Nanobody substitutions at the surface of a cyanobacterial A/B barrel protein

The starting design is a nanobody that sits across the helices and a neighbouring strand of its target, a stress-response A/B barrel domain-containing protein from Cyanophyceae. All structures and outcomes described here are computed predictions, not laboratory measurements.

Target sequence: MANSVHHIVLFELAAATGTAETQTIIEDGLTLLGAIPGVLKVDLGLKARSDRDVHIKDYQLALYVQLESNAALDTYGPHPNHQEFLKRHKSKWTKVQVVDFFGQ

Starting nanobody: EVQLVESGGGLVQPGGSLTLSCAASGFTFRLAPMAWYRQAPGKKRELVAGIGRGGTVLYMDSVKGRFTISRDNAKNSVYLQMNSLRAEDTAVYYCAAINYRDRLGAYWGQGTLVTVSS

Numbering runs sequentially along each chain, with no antibody scheme, and residues belong to the nanobody unless marked as the target's.

Of the three binding loops, CDR1 rests Pro33 on target Leu30 and Thr31, CDR2 follows the target helix from Thr24 to Leu32, and CDR3 reaches from that helix's end to target Leu40 and Val42 in the strand. In the framework, Tyr37 meets target Ala35 and Asn81, Met60 lies against target Glu84, and Asp61 forms a salt bridge with target Lys87. Each candidate is built from, and compared with, the best design so far, called the working design.

Q: What happens with tryptophan in place of Tyr100 and isoleucine in place of Arg103? In CDR3, Tyr100 rests against target Leu30 and Val42, while Arg103 grazes target Leu40.

A: Predicted binding is greatly reduced, and no reliable pose emerges. The larger ring may not fit, though the effects of the two substitutions cannot be separated.

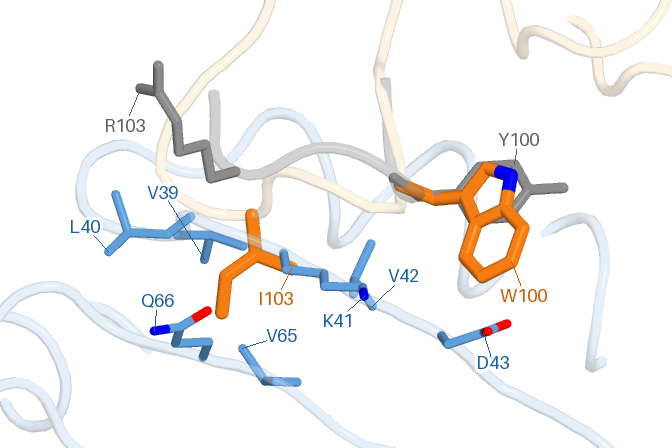
Tryptophan at 100 and isoleucine at 103 overlaid on the earlier pose near target Leu40 and Val42, with old side chains gray, new ones orange and target residues blue. Dashes in these pictures mark polar contacts in a single prediction; some don't hold up in repeat predictions, and the text doesn't count them.

Q: What about tryptophan in place of Ile98 and glutamate in place of Arg101? These CDR3 residues sit against target Gly34 and brush target Lys41, respectively.

A: Predicted binding is sharply reduced, leaving the placement uncertain. Glutamate might seem suited to a nearby lysine, but tryptophan could be too bulky to lie so close to the helix.

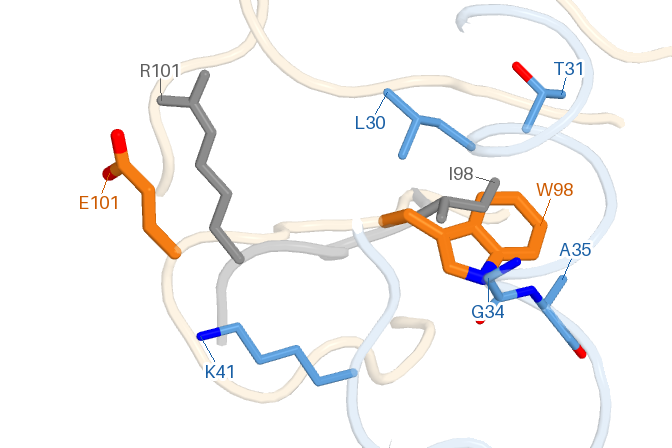
Tryptophan at 98 and glutamate at 101 overlaid near target Gly34 and Lys41.

Q: How does the nanobody fare with asparagine in place of Gly55 and tryptophan in place of Ala106? Gly55 in CDR2 skims target Glu27, and Ala106 in CDR3 meets target Ala35.

A: There is a large reduction in predicted binding, with no dependable pose. Two alanines in contact suggest a narrow gap, which tryptophan may overfill, and losing the glycine could also matter.

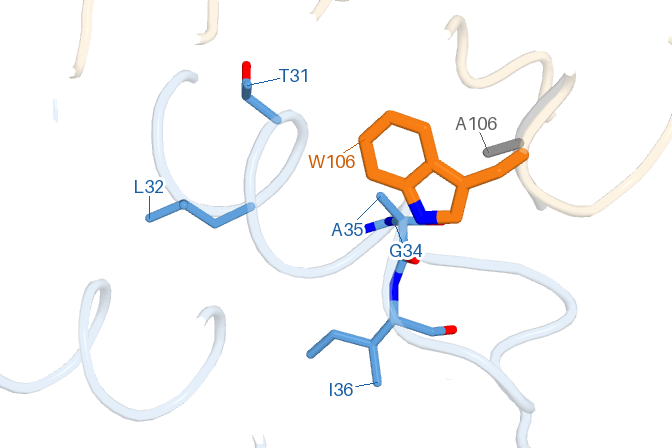
Tryptophan at 106 overlaid near target Gly34 and Ala35.

Q: What does leucine in place of Gly54 do? This CDR2 glycine hydrogen-bonds to target Glu27 through its backbone.

A: Predicted binding is improved, and this candidate becomes the working design. Leu54 keeps the backbone bond and lays its side chain against target Gln23 and Glu27. The added packing probably explains the gain, since even polar side chains have carbon stems that leucine can cover.

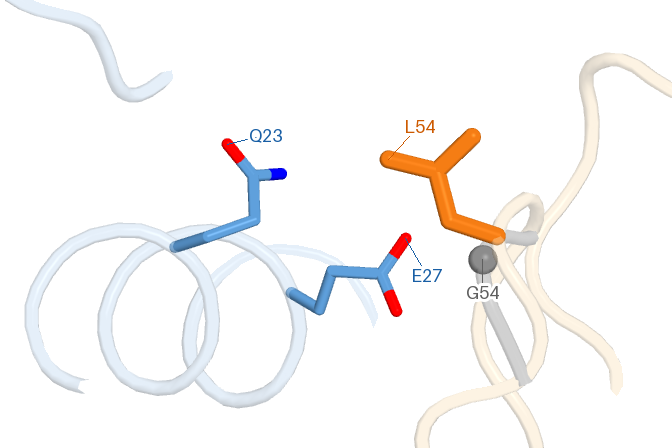
Leucine at 54 with target Gln23 and Glu27.

Q: What follows from alanine in place of Gly50 and proline in place of Ile51? Both lie at the base of CDR2, in marginal contact with target Thr31.

A: Predicted binding is strongly reduced, and the nanobody cannot be placed with confidence. Proline restricts the backbone and removes its amide hydrogen, so it may distort the loop's support. Alanine may add crowding.

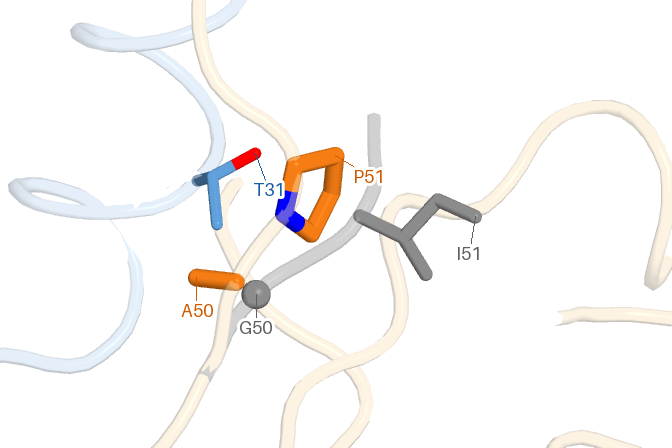
Alanine at 50 and proline at 51 overlaid near target Thr31.

Q: What about valine in place of Arg103 and proline in place of Leu104? In CDR3, Arg103 only grazes target Leu40, whereas Leu104 leans on it.

A: The pair improves predicted binding, and both substitutions are carried forward. Val103 still just grazes target Leu40, Pro104 has no persistent contact, and Gly105 loses its backbone bond to that leucine. These contacts do not explain the gain, though a stiffer loop is one possibility.

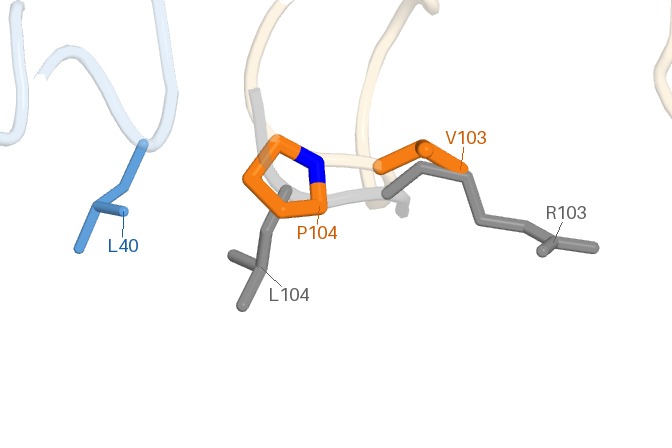
Valine at 103 and proline at 104 with target Leu40.

Q: What comes of leucine in place of Tyr100 and glycine in place of Asp102? In the working design, Tyr100 merely brushes target Asp43, and Asp102 has no regular partner on the target.

A: Predicted binding is improved, so both join the working design. Neither new residue holds a lasting contact, but Asn99 gains a hydrogen bond to the backbone of target Val42, and Gly105 regains its bond to target Leu40. The pair may help indirectly by letting CDR3 settle along the strand.

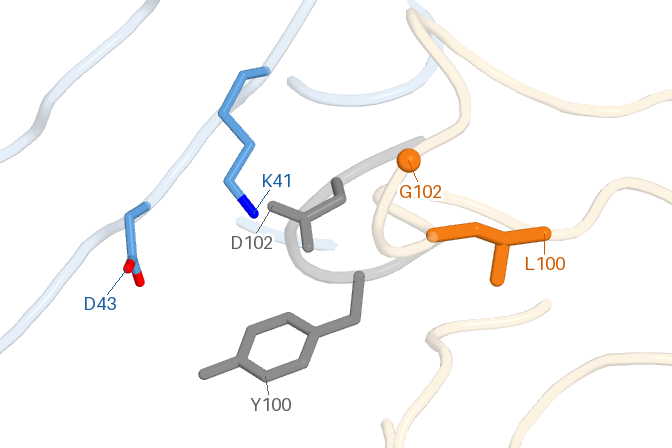
Leucine at 100 and glycine at 102 with target Lys41 and Asp43.

Q: How does arginine in place of Leu58 fare? This CDR2 leucine nestles against target Asp28, Thr31 and Leu32.

A: Predicted binding is greatly reduced. Arg58 reaches target Thr24 and forms a salt bridge with target Asp28, but also approaches the positive charge of target Arg88. The nanobody shifts, gaining framework contacts while Pro33 leaves target Thr31 and Leu54 leaves target Gln23. The salt bridge apparently cannot offset the repulsion and disturbed packing.

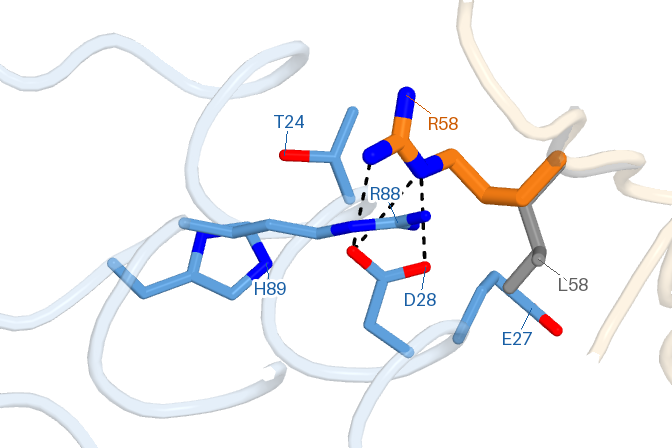
Arginine at 58 near target Asp28 and Arg88, with the earlier nanobody overlaid on the new pose.

Q: What happens with leucine in place of Ile98 and proline in place of Gly105? Ile98 now contacts target Thr31, Gly34 and Ala35, while Gly105 bonds backbone to backbone with target Leu40.

A: Predicted binding is steeply reduced, and no trustworthy pose remains. Proline may be incompatible with that backbone pairing, and leucine's different branching may fit the helix less well.

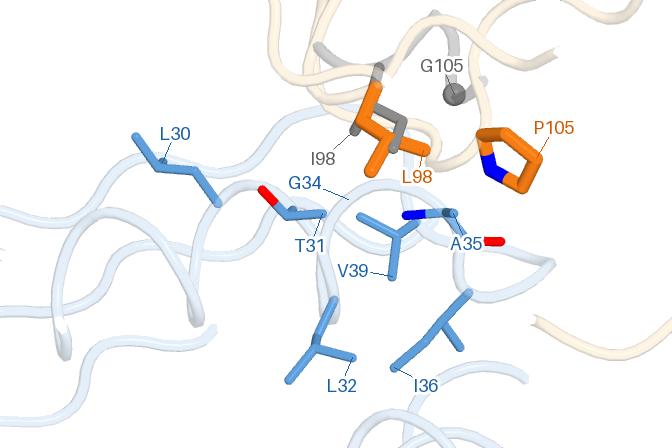
Leucine at 98 and proline at 105 overlaid near target Thr31, Gly34 and Val39.

Q: What about tryptophan in place of Leu58, the CDR2 residue lying on target Asp28, Thr31 and Leu32?

A: This substitution alone greatly reduces predicted binding and leaves the pose unresolved. Being hydrophobic seems insufficient here, as a space that suits leucine probably cannot hold a rigid double ring.

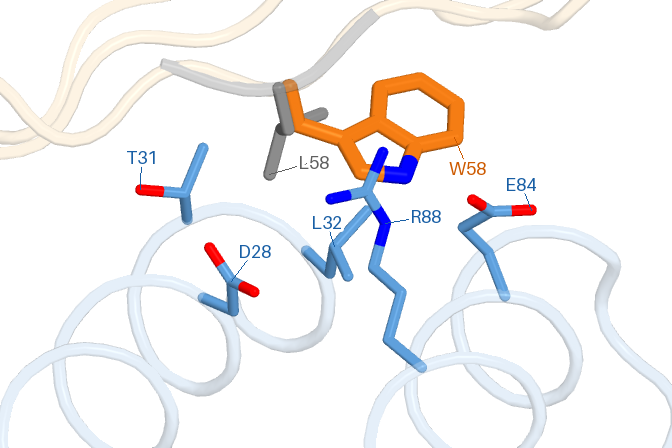
Tryptophan at 58 overlaid near target Asp28, Thr31 and Leu32.

Q: What is the effect of aspartate in place of Asn99 and isoleucine in place of Gly105? Asn99 touches target Val42 and hydrogen-bonds to its backbone, while Gly105 pairs with the backbone of target Leu40.

A: Predicted binding is much reduced, with no reliable placement. Aspartate cannot donate a hydrogen bond as asparagine's side chain can, and isoleucine adds bulk, so either could loosen CDR3 from the strand.

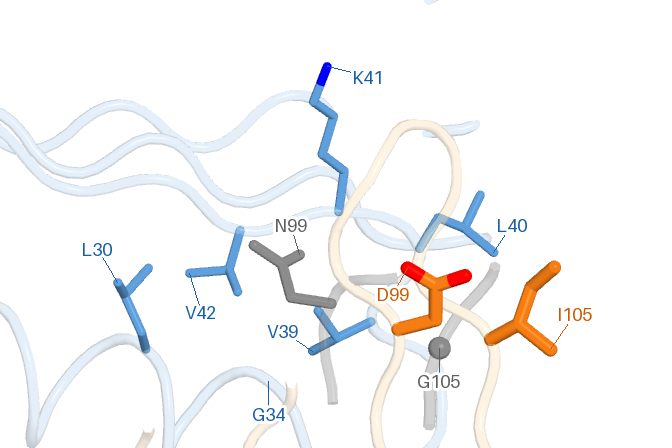
Aspartate at 99 and isoleucine at 105 with target Leu40 and Val42.

Q: What does glutamine in place of Gly105 do on its own? The glycine's contact is its backbone bond with target Leu40.

A: Predicted binding is reduced. Gln105 bonds to the backbone of target Gly38 instead. Pro104 loses the packing it has by now gained on target Leu40, and Tyr37 stops resting on target Ala35. A side chain here probably pushes the loop out of alignment.

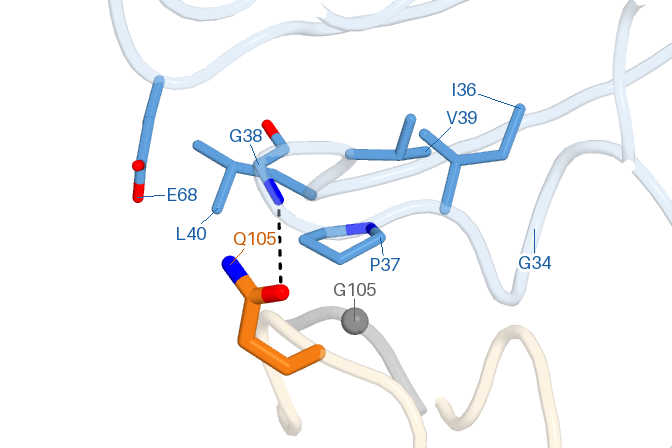
Glutamine at 105 with target Gly38 and Leu40.

Q: How about leucine in place of Tyr59 and glycine in place of Pro104? The backbone of Tyr59 in CDR2 hydrogen-bonds to target Arg88, and Pro104 sits on target Leu40.

A: Predicted binding is essentially unchanged, and neither substitution is kept. Leu59 preserves the backbone bond, which needs no particular side chain, while Gly104 bonds backbone to backbone with target Leu40. Leu100 gains contacts with target Leu30 and Lys41, but Leu58 and Ile98 leave target Thr31 and Asn99 loses its hydrogen bond. Gains and losses plausibly cancel.

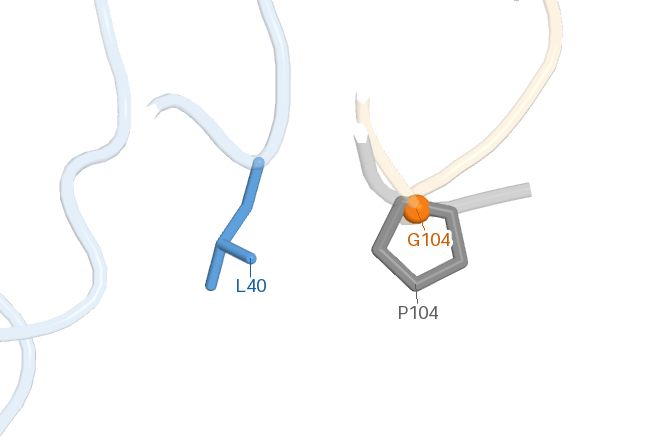
Glycine at 104 with target Leu40.

Q: What follows from glutamate in place of Arg53 and leucine in place of Ile98? Arg53 in CDR2 bonds through its backbone to target Glu27, and Ile98 covers target Thr31, Gly34 and Ala35.

A: A large reduction in predicted binding follows. The nanobody moves, and neither new residue stays in contact with the target. Glutamate may be repelled by target Glu27, or leucine may fit poorly, but neither is tested alone.

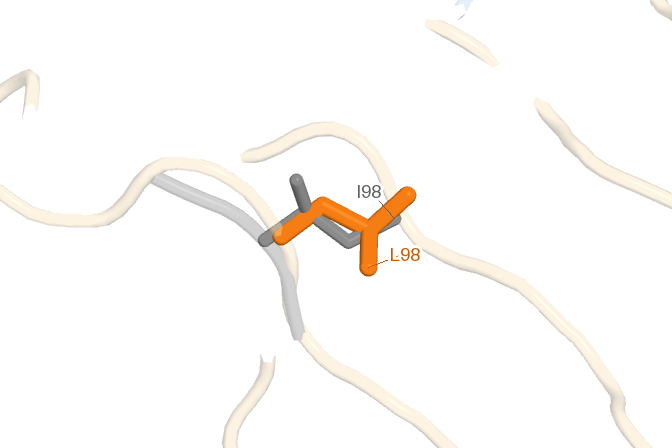
Leucine at 98, with the earlier nanobody overlaid on the new pose and no target residue near enough to draw.

Q: What happens with tyrosine in place of Gly105 and leucine in place of Ala106? The original residues meet the backbone of target Leu40 and target Ala35, respectively.

A: Predicted binding is severely reduced, and the complex has no convincing arrangement. This stretch of CDR3 probably runs too close to the target for large side chains, consistent with the other substitutions here.

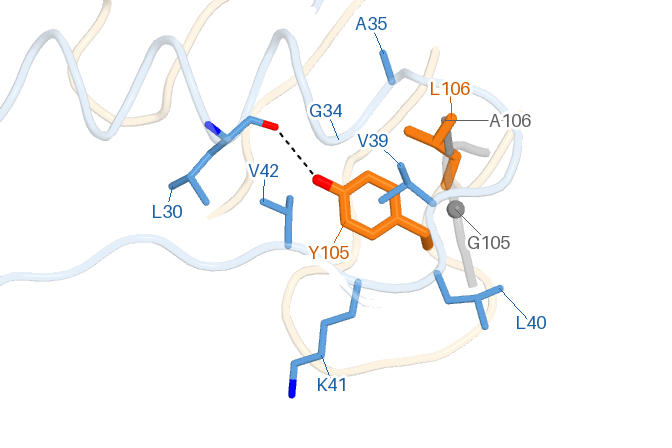
Tyrosine at 105 and leucine at 106 with target Ala35 and Leu40.

Q: What about arginine in place of Thr56 and tyrosine in place of Leu58? In CDR2, Thr56 hydrogen-bonds to target Glu27 through both backbone and side chain, and Leu58 lies on target Asp28, Thr31 and Leu32.

A: Together they reduce predicted binding. Arg56 keeps the backbone bond and forms a salt bridge with target Asp28, but sits near the like charge of target Arg88. Tyr58 contacts target Leu32 and Glu84. New backbone bonds appear elsewhere, while Tyr37 loses target Asn81 and Leu54 loses target Gln23. Repulsion and the missing threonine hydroxyl may outweigh the additions.

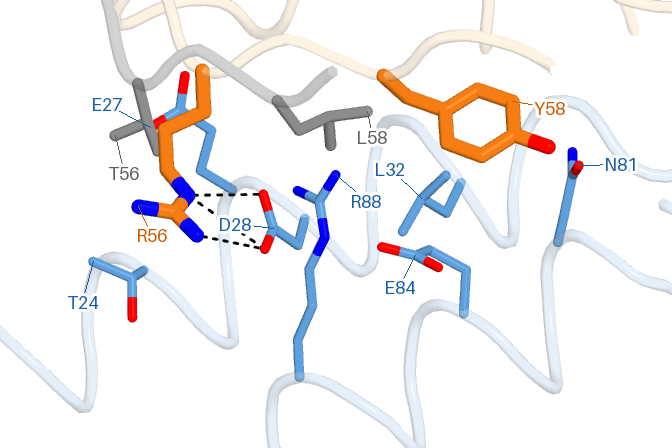
Arginine at 56 and tyrosine at 58 with target Glu27, Asp28, Leu32 and Arg88.

Q: How does aspartate in place of Ile98 fare, where the isoleucine rests on target Thr31, Gly34 and Ala35?

A: Predicted binding is greatly reduced, without a dependable pose. The likely cost is burying a charge against a largely nonpolar patch that offers no positive partner.

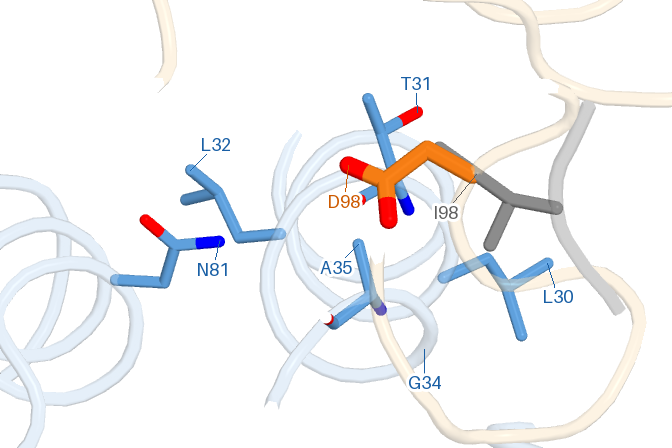
Aspartate at 98 overlaid near target Thr31, Gly34 and Ala35.

Q: What comes of alanine in place of Gly50 and isoleucine in place of Thr56? Gly50 skims target Thr31, while Thr56 touches and hydrogen-bonds to target Glu27.

A: Predicted binding is sharply reduced. Ala50 remains in marginal contact, and Ile56 lies against target Thr24 and Glu27 without the hydrogen bonds. Pro33 also leaves target Leu30, and Leu58 leaves target Thr31. Losing the bonds is a plausible cause, although alanine may contribute, since both candidates containing it at 50 fare badly.

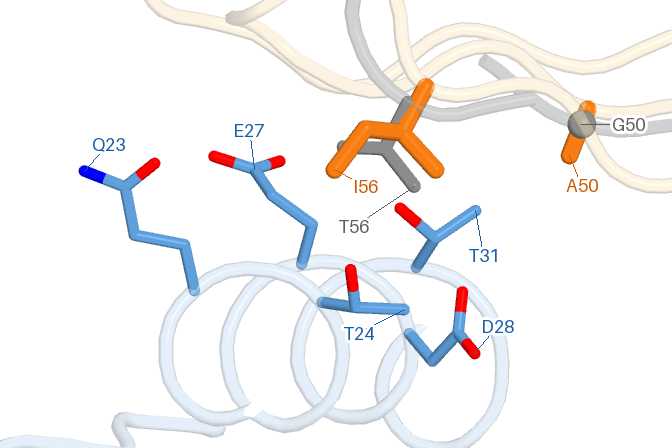
Alanine at 50 and isoleucine at 56 with target Thr24, Glu27 and Thr31.

The best design overall carries leucine in place of Gly54, leucine in place of Tyr100, glycine in place of Asp102, valine in place of Arg103 and proline in place of Leu104. Its predicted binding is greatly improved over the start, and its interface is modelled with confidence.

Final nanobody: EVQLVESGGGLVQPGGSLTLSCAASGFTFRLAPMAWYRQAPGKKRELVAGIGRLGTVLYMDSVKGRFTISRDNAKNSVYLQMNSLRAEDTAVYYCAAINLRGVPGAYWGQGTLVTVSS

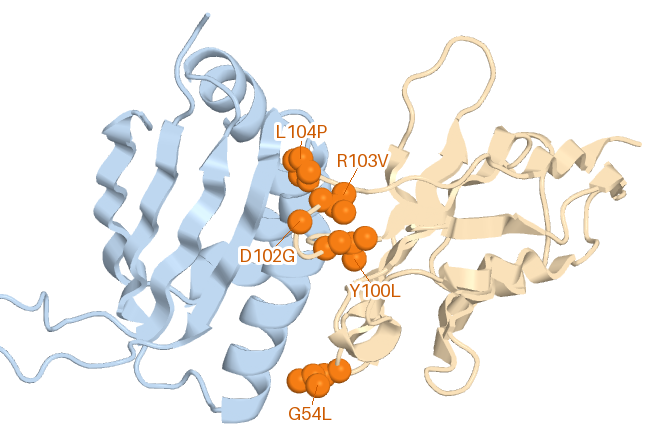
The whole final complex, with the target pale blue, the nanobody pale orange and side chains that differ from the start as orange spheres.

Along the target's helix, the predictions favor medium-sized hydrophobic side chains: Leu54 on target Gln23 and Glu27, Leu58 on target Asp28, Thr31 and Leu32, and Ile98 on target Thr31, Gly34 and Ala35. They also favor hydrogen bonds to target Glu27 from Thr56 and the CDR2 backbone. Pro33, Tyr37, Met60 and Asp61 support the modelled interface, though no candidate tests them.

In CDR3, the preferred arrangement has Asn99 and Gly105 bonding to the target strand's backbone and a small Ala106 against target Ala35. Positions 100 and 102 through 104 accept some change and may act mainly through loop shape. The predictions argue against bulk at 105 and 106, tryptophan at 58, aspartate at 98, and arginine at 56 or 58, where a salt bridge to target Asp28 comes with an unfavorable approach to target Arg88.